# Fitting a helical minibinder to a MoaD/ThiS family protein

A proline marks the spot where the last strand of this site gives way to a glycine-rich tail. It belongs to the target, a MoaD/ThiS family protein from a Myxococcales bacterium, against which a 73-residue minibinder lays two helices.

Target sequence: MTDQPQNPSVAGLKITVVSIGRQRHVNVPAGSTCADALTAAGFDAQGYSLTLNGSHCQLHERPSDGDILALTPKVDGGC

Starting binder: SRLYQKQVNSFLDVYEDMVRETDSKRTLKQLLRQILFLNSEVEKEFRHDEKVRKRFQRKFDKLISLVLRKLAQ

Structure prediction before any mutation:
């Protein structure tokens, strides 16, 4: 361990990322973007609609602590 | 469309699990917004297929009722 174990209260964002068939809870630094949360969760947004707390959002938008980010299915391509 | 229906059902299962797992009013309100978004998308997708639309409408209504009951606790 470097000197990082000293601060369990380090401010960060706890984001829940929802995709088909699963959810993942991730912790990201304050100021992180939706893209950062997706990377932390191991999800790829390609082919999905991205919503933050029920509203369309862009990858560059910054979530708040406790937010829910969902990769909802698209009807594109097959239609 | 059958793939999309399967994907929507999978999301409903995840959302139901999340609703049952949490007692946080804030989390429940955020889940409600996500559920309402997906409900709106499904209504638009199946606006011309009354049978499928009504089937999903019932599923969404049940889940929304569960959220509202937990919010009222």
């Amino acid at each position: 361990m470097t000197d990082q174990p000293q601060n369990p209260s380090v401010a960060g964002l706890k984001i829940t990322v929802v995709s088909i068939g699963r959810q993942r809870h991730v912790n990201v630094p304050a100021g992180s973007t939706c893209a950062d949360a997706l990377t932390a969760a191991g999800f790829d947004a390609q082919g999905y609609s991205l919503t933050l707390n029920g509203s369309h959002c862009q990858l560059h938008e910054r979530p708040s602590d406790g937010d829910i980010l969902a990769l909802t299915p698209k009807v594109d391509g097959g239609c | 469309s059958r793939l999309y229906q399967k994907q929507v059902n999978s999301f409903l299962d995840v959302y139901e699990d999340m609703v049952r797992e949490t007692d946080s009013k804030r989390t429940l309100k955020q889940l409600l917004r996500q559920i309402l978004f997906l409900n709106s998308e499904v209504e638009k997708e199946f606006r011309h297929d009354e049978k499928v639309r009504k089937r999903f409408q019932r599923k969404f209504d049940k889940l929304i009722s569960l959220v509202l009951r937990k919010l009222a606790q």

All structures and outcomes here are model predictions, and experiments might show something different. Each variant makes one swap in the binder and is compared with the incumbent, the best design so far.

## The helix faces and the target's strands

Is methionine in place of Phe11, on the first helix, predicted to improve, impair or maintain binding?

Result: It is predicted to improve binding, and Met11 is carried forward. Phenylalanine lies against the target's Val18, Ser19, Ile20, Leu71, Thr72 and Pro73, while methionine keeps only Ile20 and Thr72. Binder Ser10 also loses its hydrogen bond to the backbone of target Gly21. A flexible chain may fit more comfortably than a rigid ring, though the contacts alone do not explain the gain.

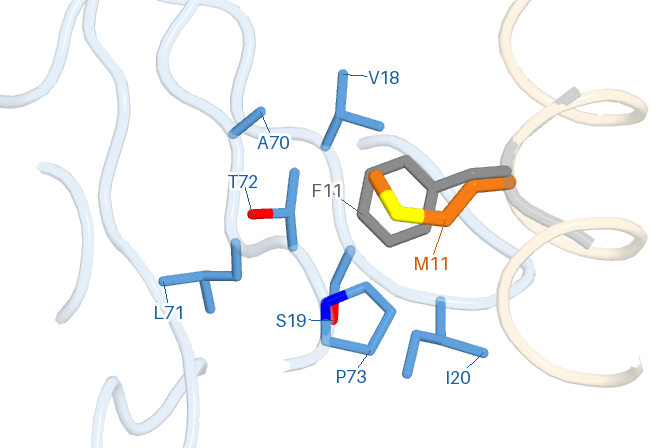
Methionine (orange) in place of Phe11 (gray), with target residues in blue, including Ile20, Thr72 and Pro73. The close-ups each come from a single predicted structure, whose polar contacts are dashed; the discussion ignores those that don't recur across predictions.

Is the variant with arginine in place of Glu41, on the second helix, predicted to improve on the incumbent?

Result: No, a predicted step backward. Glutamate grazes target Val75, and arginine grazes target Ser49 instead. Such faint contacts leave the cost of the charge reversal unexplained.

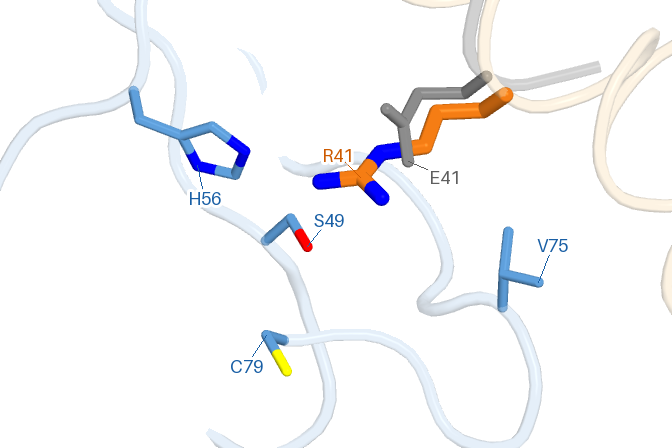
Arginine in place of Glu41, with target Ser49, His56 and Val75.

Gain, loss or no change from valine in place of Thr27, on the second helix?

Result: A predicted loss. Both side chains only brush target Ile68. They are similar in shape, so threonine's hydroxyl may matter in a way the target contacts do not reveal.

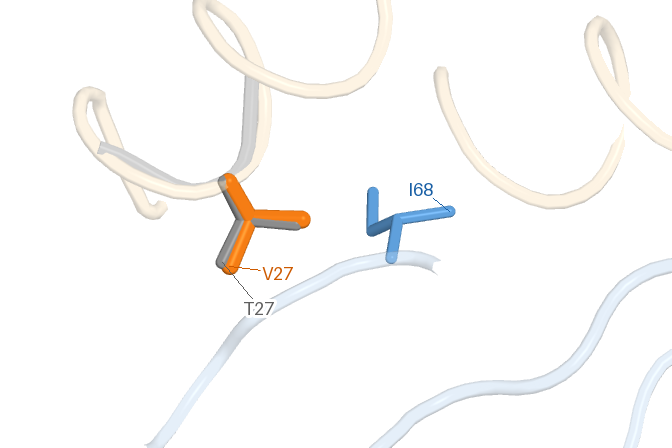
Valine in place of Thr27, with target Ile68.

Is glutamate in place of Gln34, midway along the second helix, expected to improve, impair or maintain binding?

Result: It is expected to impair binding severely. Glutamine hydrogen-bonds to the target's Thr51 side chain and to the backbone of Thr51 and Ile68, whereas the variant cannot be placed reliably on the target. Glutamate lacks the amide's hydrogen-bond donor, and its charge may be costly to bury here.

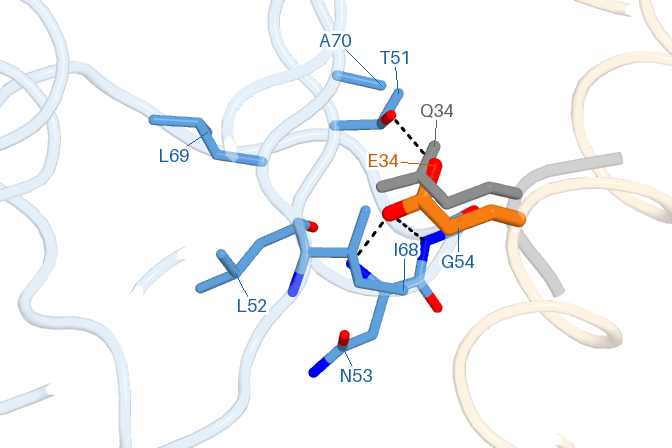
Glutamate in place of Gln34, with target Thr51, Asn53, Gly54 and Ile68.

Is phenylalanine in place of Glu21, late in the first helix, expected to be an improvement?

Result: No, a large step backward in the prediction. Glutamate hydrogen-bonds to target Gln23, while the ring finds no lasting partner. Binder Met11 picks up target Ser19, but that apparently cannot offset losing a polar bond and leaving a greasy group unpaired.

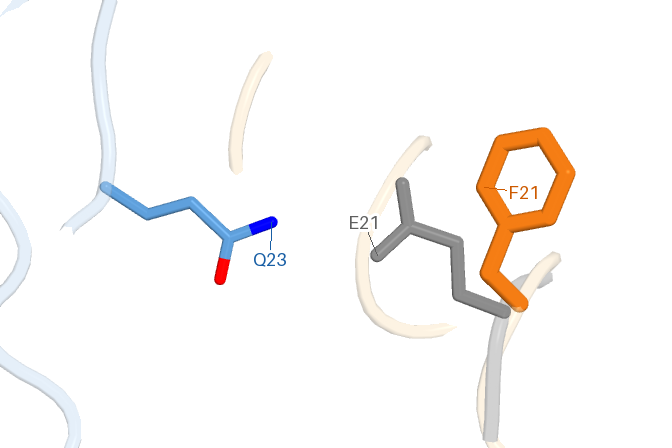
Phenylalanine in place of Glu21, with target Gln23.

Gain, loss or no change from alanine in place of Gln34?

Result: A predicted gain, and Ala34 joins Met11 in the incumbent. Alanine gives up glutamine's hydrogen bonds and its packing against target Asn53 and Ile68, retaining a light touch on Gly54. Polar groups must shed water to enter an interface, and their new bonds do not always repay that cost. A small, helix-favoring residue may avoid the penalty, a reading that also fits glutamate's poor showing.

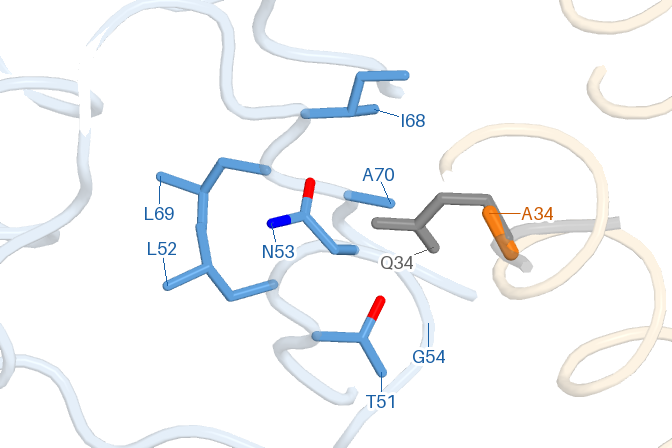
Alanine in place of Gln34, with target Thr51, Gly54 and Ile68.

## The first helix beside target Ile20 and Pro73

Is glutamate in place of Ser10 predicted to improve, impair or maintain binding?

Result: It is predicted to maintain binding, so the incumbent stays. Serine skims target Ile20 and Gly21, and the longer glutamate rests against Ile20. That hydrocarbon side chain offers nothing to a carboxylate, which may be why the closer contact brings no benefit.

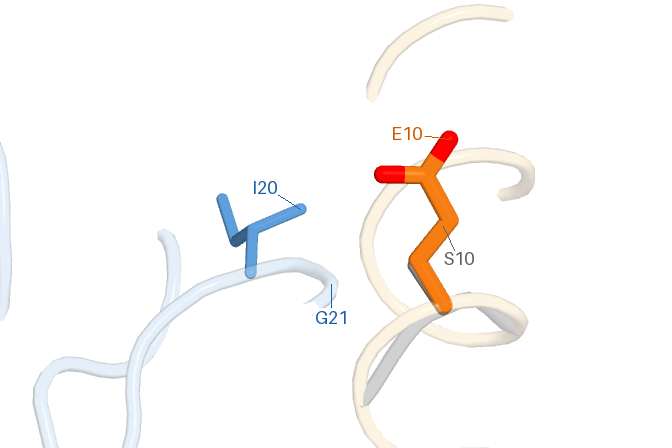
Glutamate in place of Ser10, with target Ile20 and Gly21.

Is the variant with alanine in place of Val8 predicted to beat the incumbent?

Result: Yes, a predicted improvement, and Ala8 is kept. Valine just reaches target Pro73, and alanine has no consistent target contact. Elsewhere, binder Tyr4 gains a hydrogen bond to the backbone of target Pro73 while leaving target Lys74, and binder Met11 and Phe37 pick up target Ser19 and Ser49, respectively. Alanine suits helices better than branched valine does, so it may help indirectly by letting the binder settle.

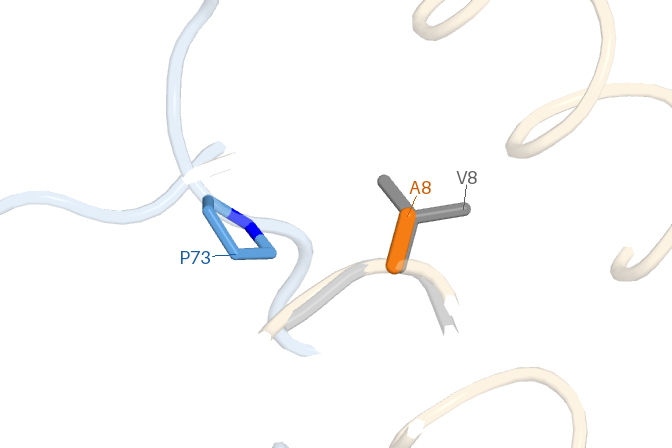
Alanine in place of Val8, with target Pro73.

With Ala8 now present, does glutamate in place of Ser10 bring gain, loss or no change?

Result: No predicted change, and Ser10 remains. Once more, glancing contacts with target Ile20 and Gly21 become firmer packing against Ile20. The position appears to accept either residue in both backgrounds.

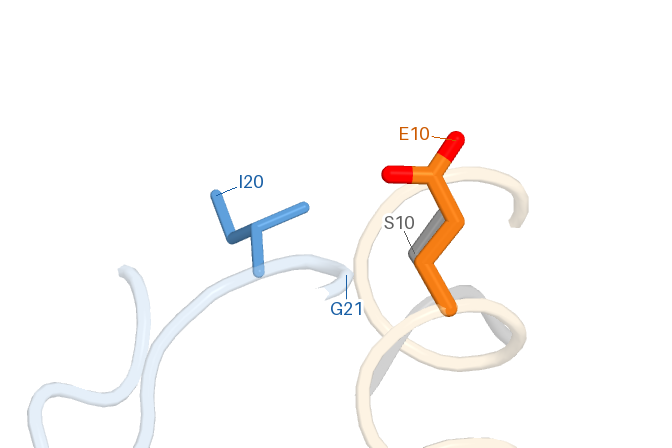
Glutamate in place of Ser10, shown beside target Ile20 and Gly21.

## The rim of the interface

Is lysine in place of Arg26, early in the second helix, expected to improve, impair or maintain binding?

Result: It is expected to maintain binding, and Arg26 stays. Arginine hydrogen-bonds to the backbone of target Asp65 and forms a salt bridge with target Asp67, while lysine merely brushes Asp65. A close approach of like charges, binder Glu45 and target Asp76, also disappears. That relief, or the retained positive charge near an acidic loop, may compensate.

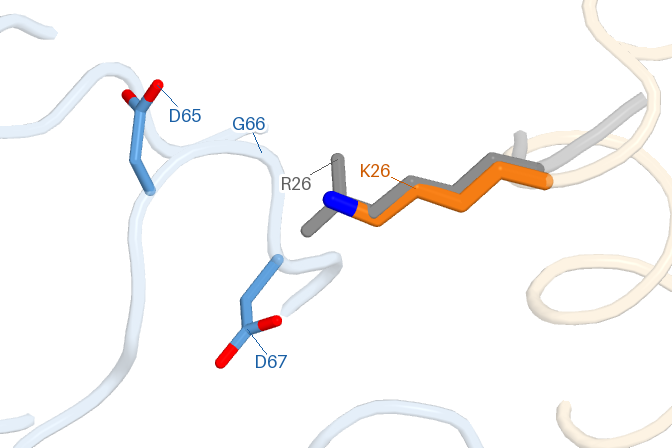
Lysine in place of Arg26, with target Asp65, Gly66 and Asp67.

Is aspartate in place of Glu16, on the first helix, expected to be an improvement?

Result: No, it is predicted to be roughly equal and is not adopted. Neither acid engages the target steadily, so shortening the chain probably matters little. Binder Ser10 gains contact with target Ile20, without evident benefit.

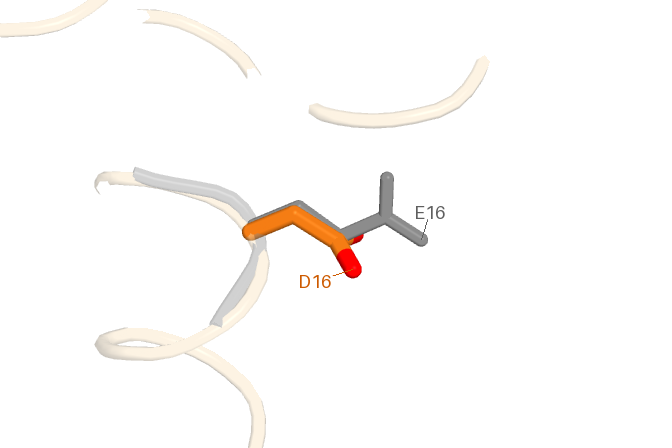
Aspartate in place of Glu16, with no target residue near enough to draw.

Gain, loss or no change from lysine in place of Glu45, late in the second helix?

Result: No predicted change, so Glu45 remains. Both residues lean on target Val75. Lysine removes the like-charge pairing with target Asp76 but also loses glutamate's hydrogen bond to that residue's backbone, and the effects may cancel.

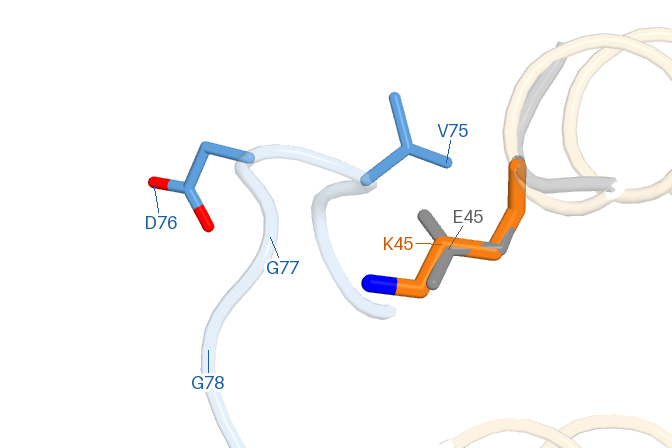
Lysine in place of Glu45, with target Val75 and Asp76.

## From the target's strands to its tail

Is histidine in place of Val14, on the first helix, predicted to improve, impair or maintain binding?

Result: It is predicted to impair binding greatly. Valine nestles among target Val18, Gly21, Arg22 and Gln23, and with histidine no trustworthy bound arrangement emerges. The larger, more polar ring probably does not fit this snug spot.

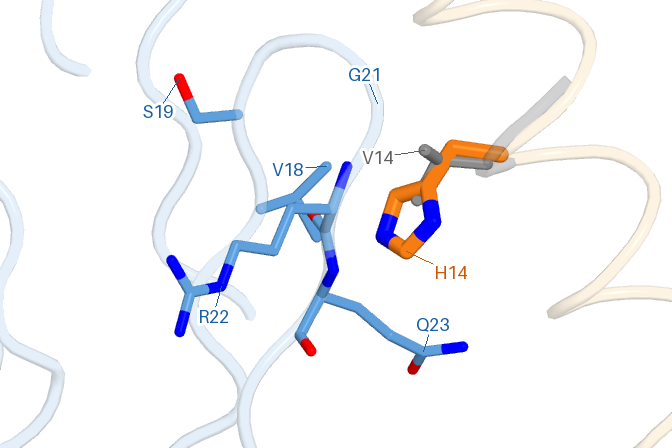
Histidine in place of Val14, overlaid on the incumbent's pose, with target Val18, Gly21, Arg22 and Gln23.

Is the variant with threonine in place of Phe37, on the second helix, predicted to improve on the incumbent?

Result: No, a long step backward in the prediction. The ring spans target Ser49, Thr51, Gly54, His56 and Thr72, whereas threonine offers only a hydrogen bond to the Gly54 backbone. Binder Tyr4 loses its bond to target Pro73, and binder Lys44 leaves target Val75. Binder Ser10 now meets target Ile20 and binder Gln30 hydrogen-bonds to target Asn53, but these seem a poor substitute for broad aromatic cover.

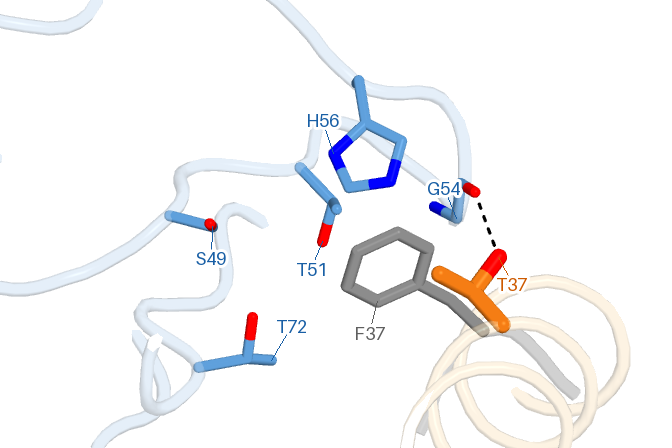
Threonine in place of Phe37, with target Ser49, Thr51, Gly54, His56 and Thr72.

Gain, loss or no change from leucine in place of Lys44, on the second helix?

Result: No predicted change, and Lys44 stays. Either side chain sits against target Val75, suggesting that lysine's hydrocarbon stem already does what leucine can. Binder Glu45 no longer lies close to the charge of target Asp76, with no net advantage.

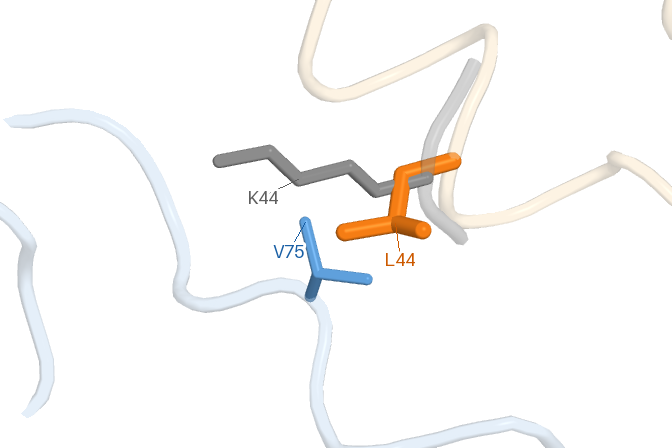
Leucine in place of Lys44, with target Val75.

Is tyrosine in place of Glu41 expected to improve, impair or maintain binding?

Result: It is expected to impair binding sharply. In this incumbent glutamate rests on target Val75, and tyrosine reaches Thr72 and Pro73 as well. However, binder Tyr4 loses its bond to target Pro73, and binder Met11 and Phe37 lose target Ile20 and Ser49, respectively. The ring may win its contacts by displacing others. Since arginine also fares worse, the position may disfavor bulk or prefer an acid.

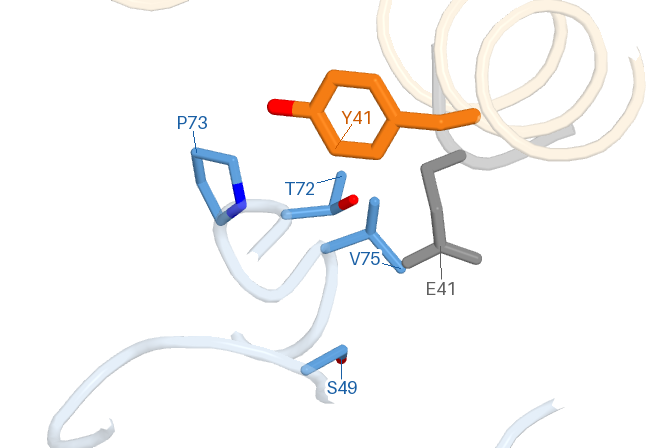
Tyrosine in place of Glu41, with target Ser49, Thr72, Pro73 and Val75.

## The whole interface

The best design carries alanine in place of Val8, methionine in place of Phe11 and alanine in place of Gln34. It is predicted to be far better than the start, and its interface is modelled with confidence.

Final binder: SRLYQKQANSMLDVYEDMVRETDSKRTLKQLLRAILFLNSEVEKEFRHDEKVRKRFQRKFDKLISLVLRKLAQ

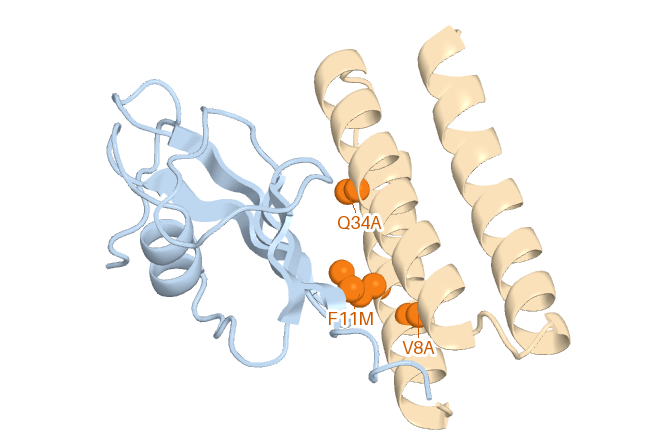
The final complex, with the target pale blue, the binder pale orange and the side chains that differ from the start as orange spheres.

What does this target want from a binder? The predictions favor a largely nonpolar center with well-matched sizes: flexible methionine at binder position 11 against target Ile20 and Thr72, compact valine at 14 beside target Val18, and a broad aromatic ring at 37 over target Thr51 and His56. They prefer small alanine at binder positions 8 and 34, and a hydrogen-bonding glutamate at 21 for target Gln23. Binder Tyr4, Gln7, Met18 and Leu31 also line the interface, though no variant tests them.

The swaps tried at binder positions 10, 16, 26, 44 and 45 make little computed difference. The predictions argue against histidine at 14, phenylalanine at 21, valine at 27, a negative charge at 34, shrinking the ring at 37 to threonine, and bulky replacements at 41. They favor side chains that let the whole binder sit well, even when those side chains touch less of the target themselves.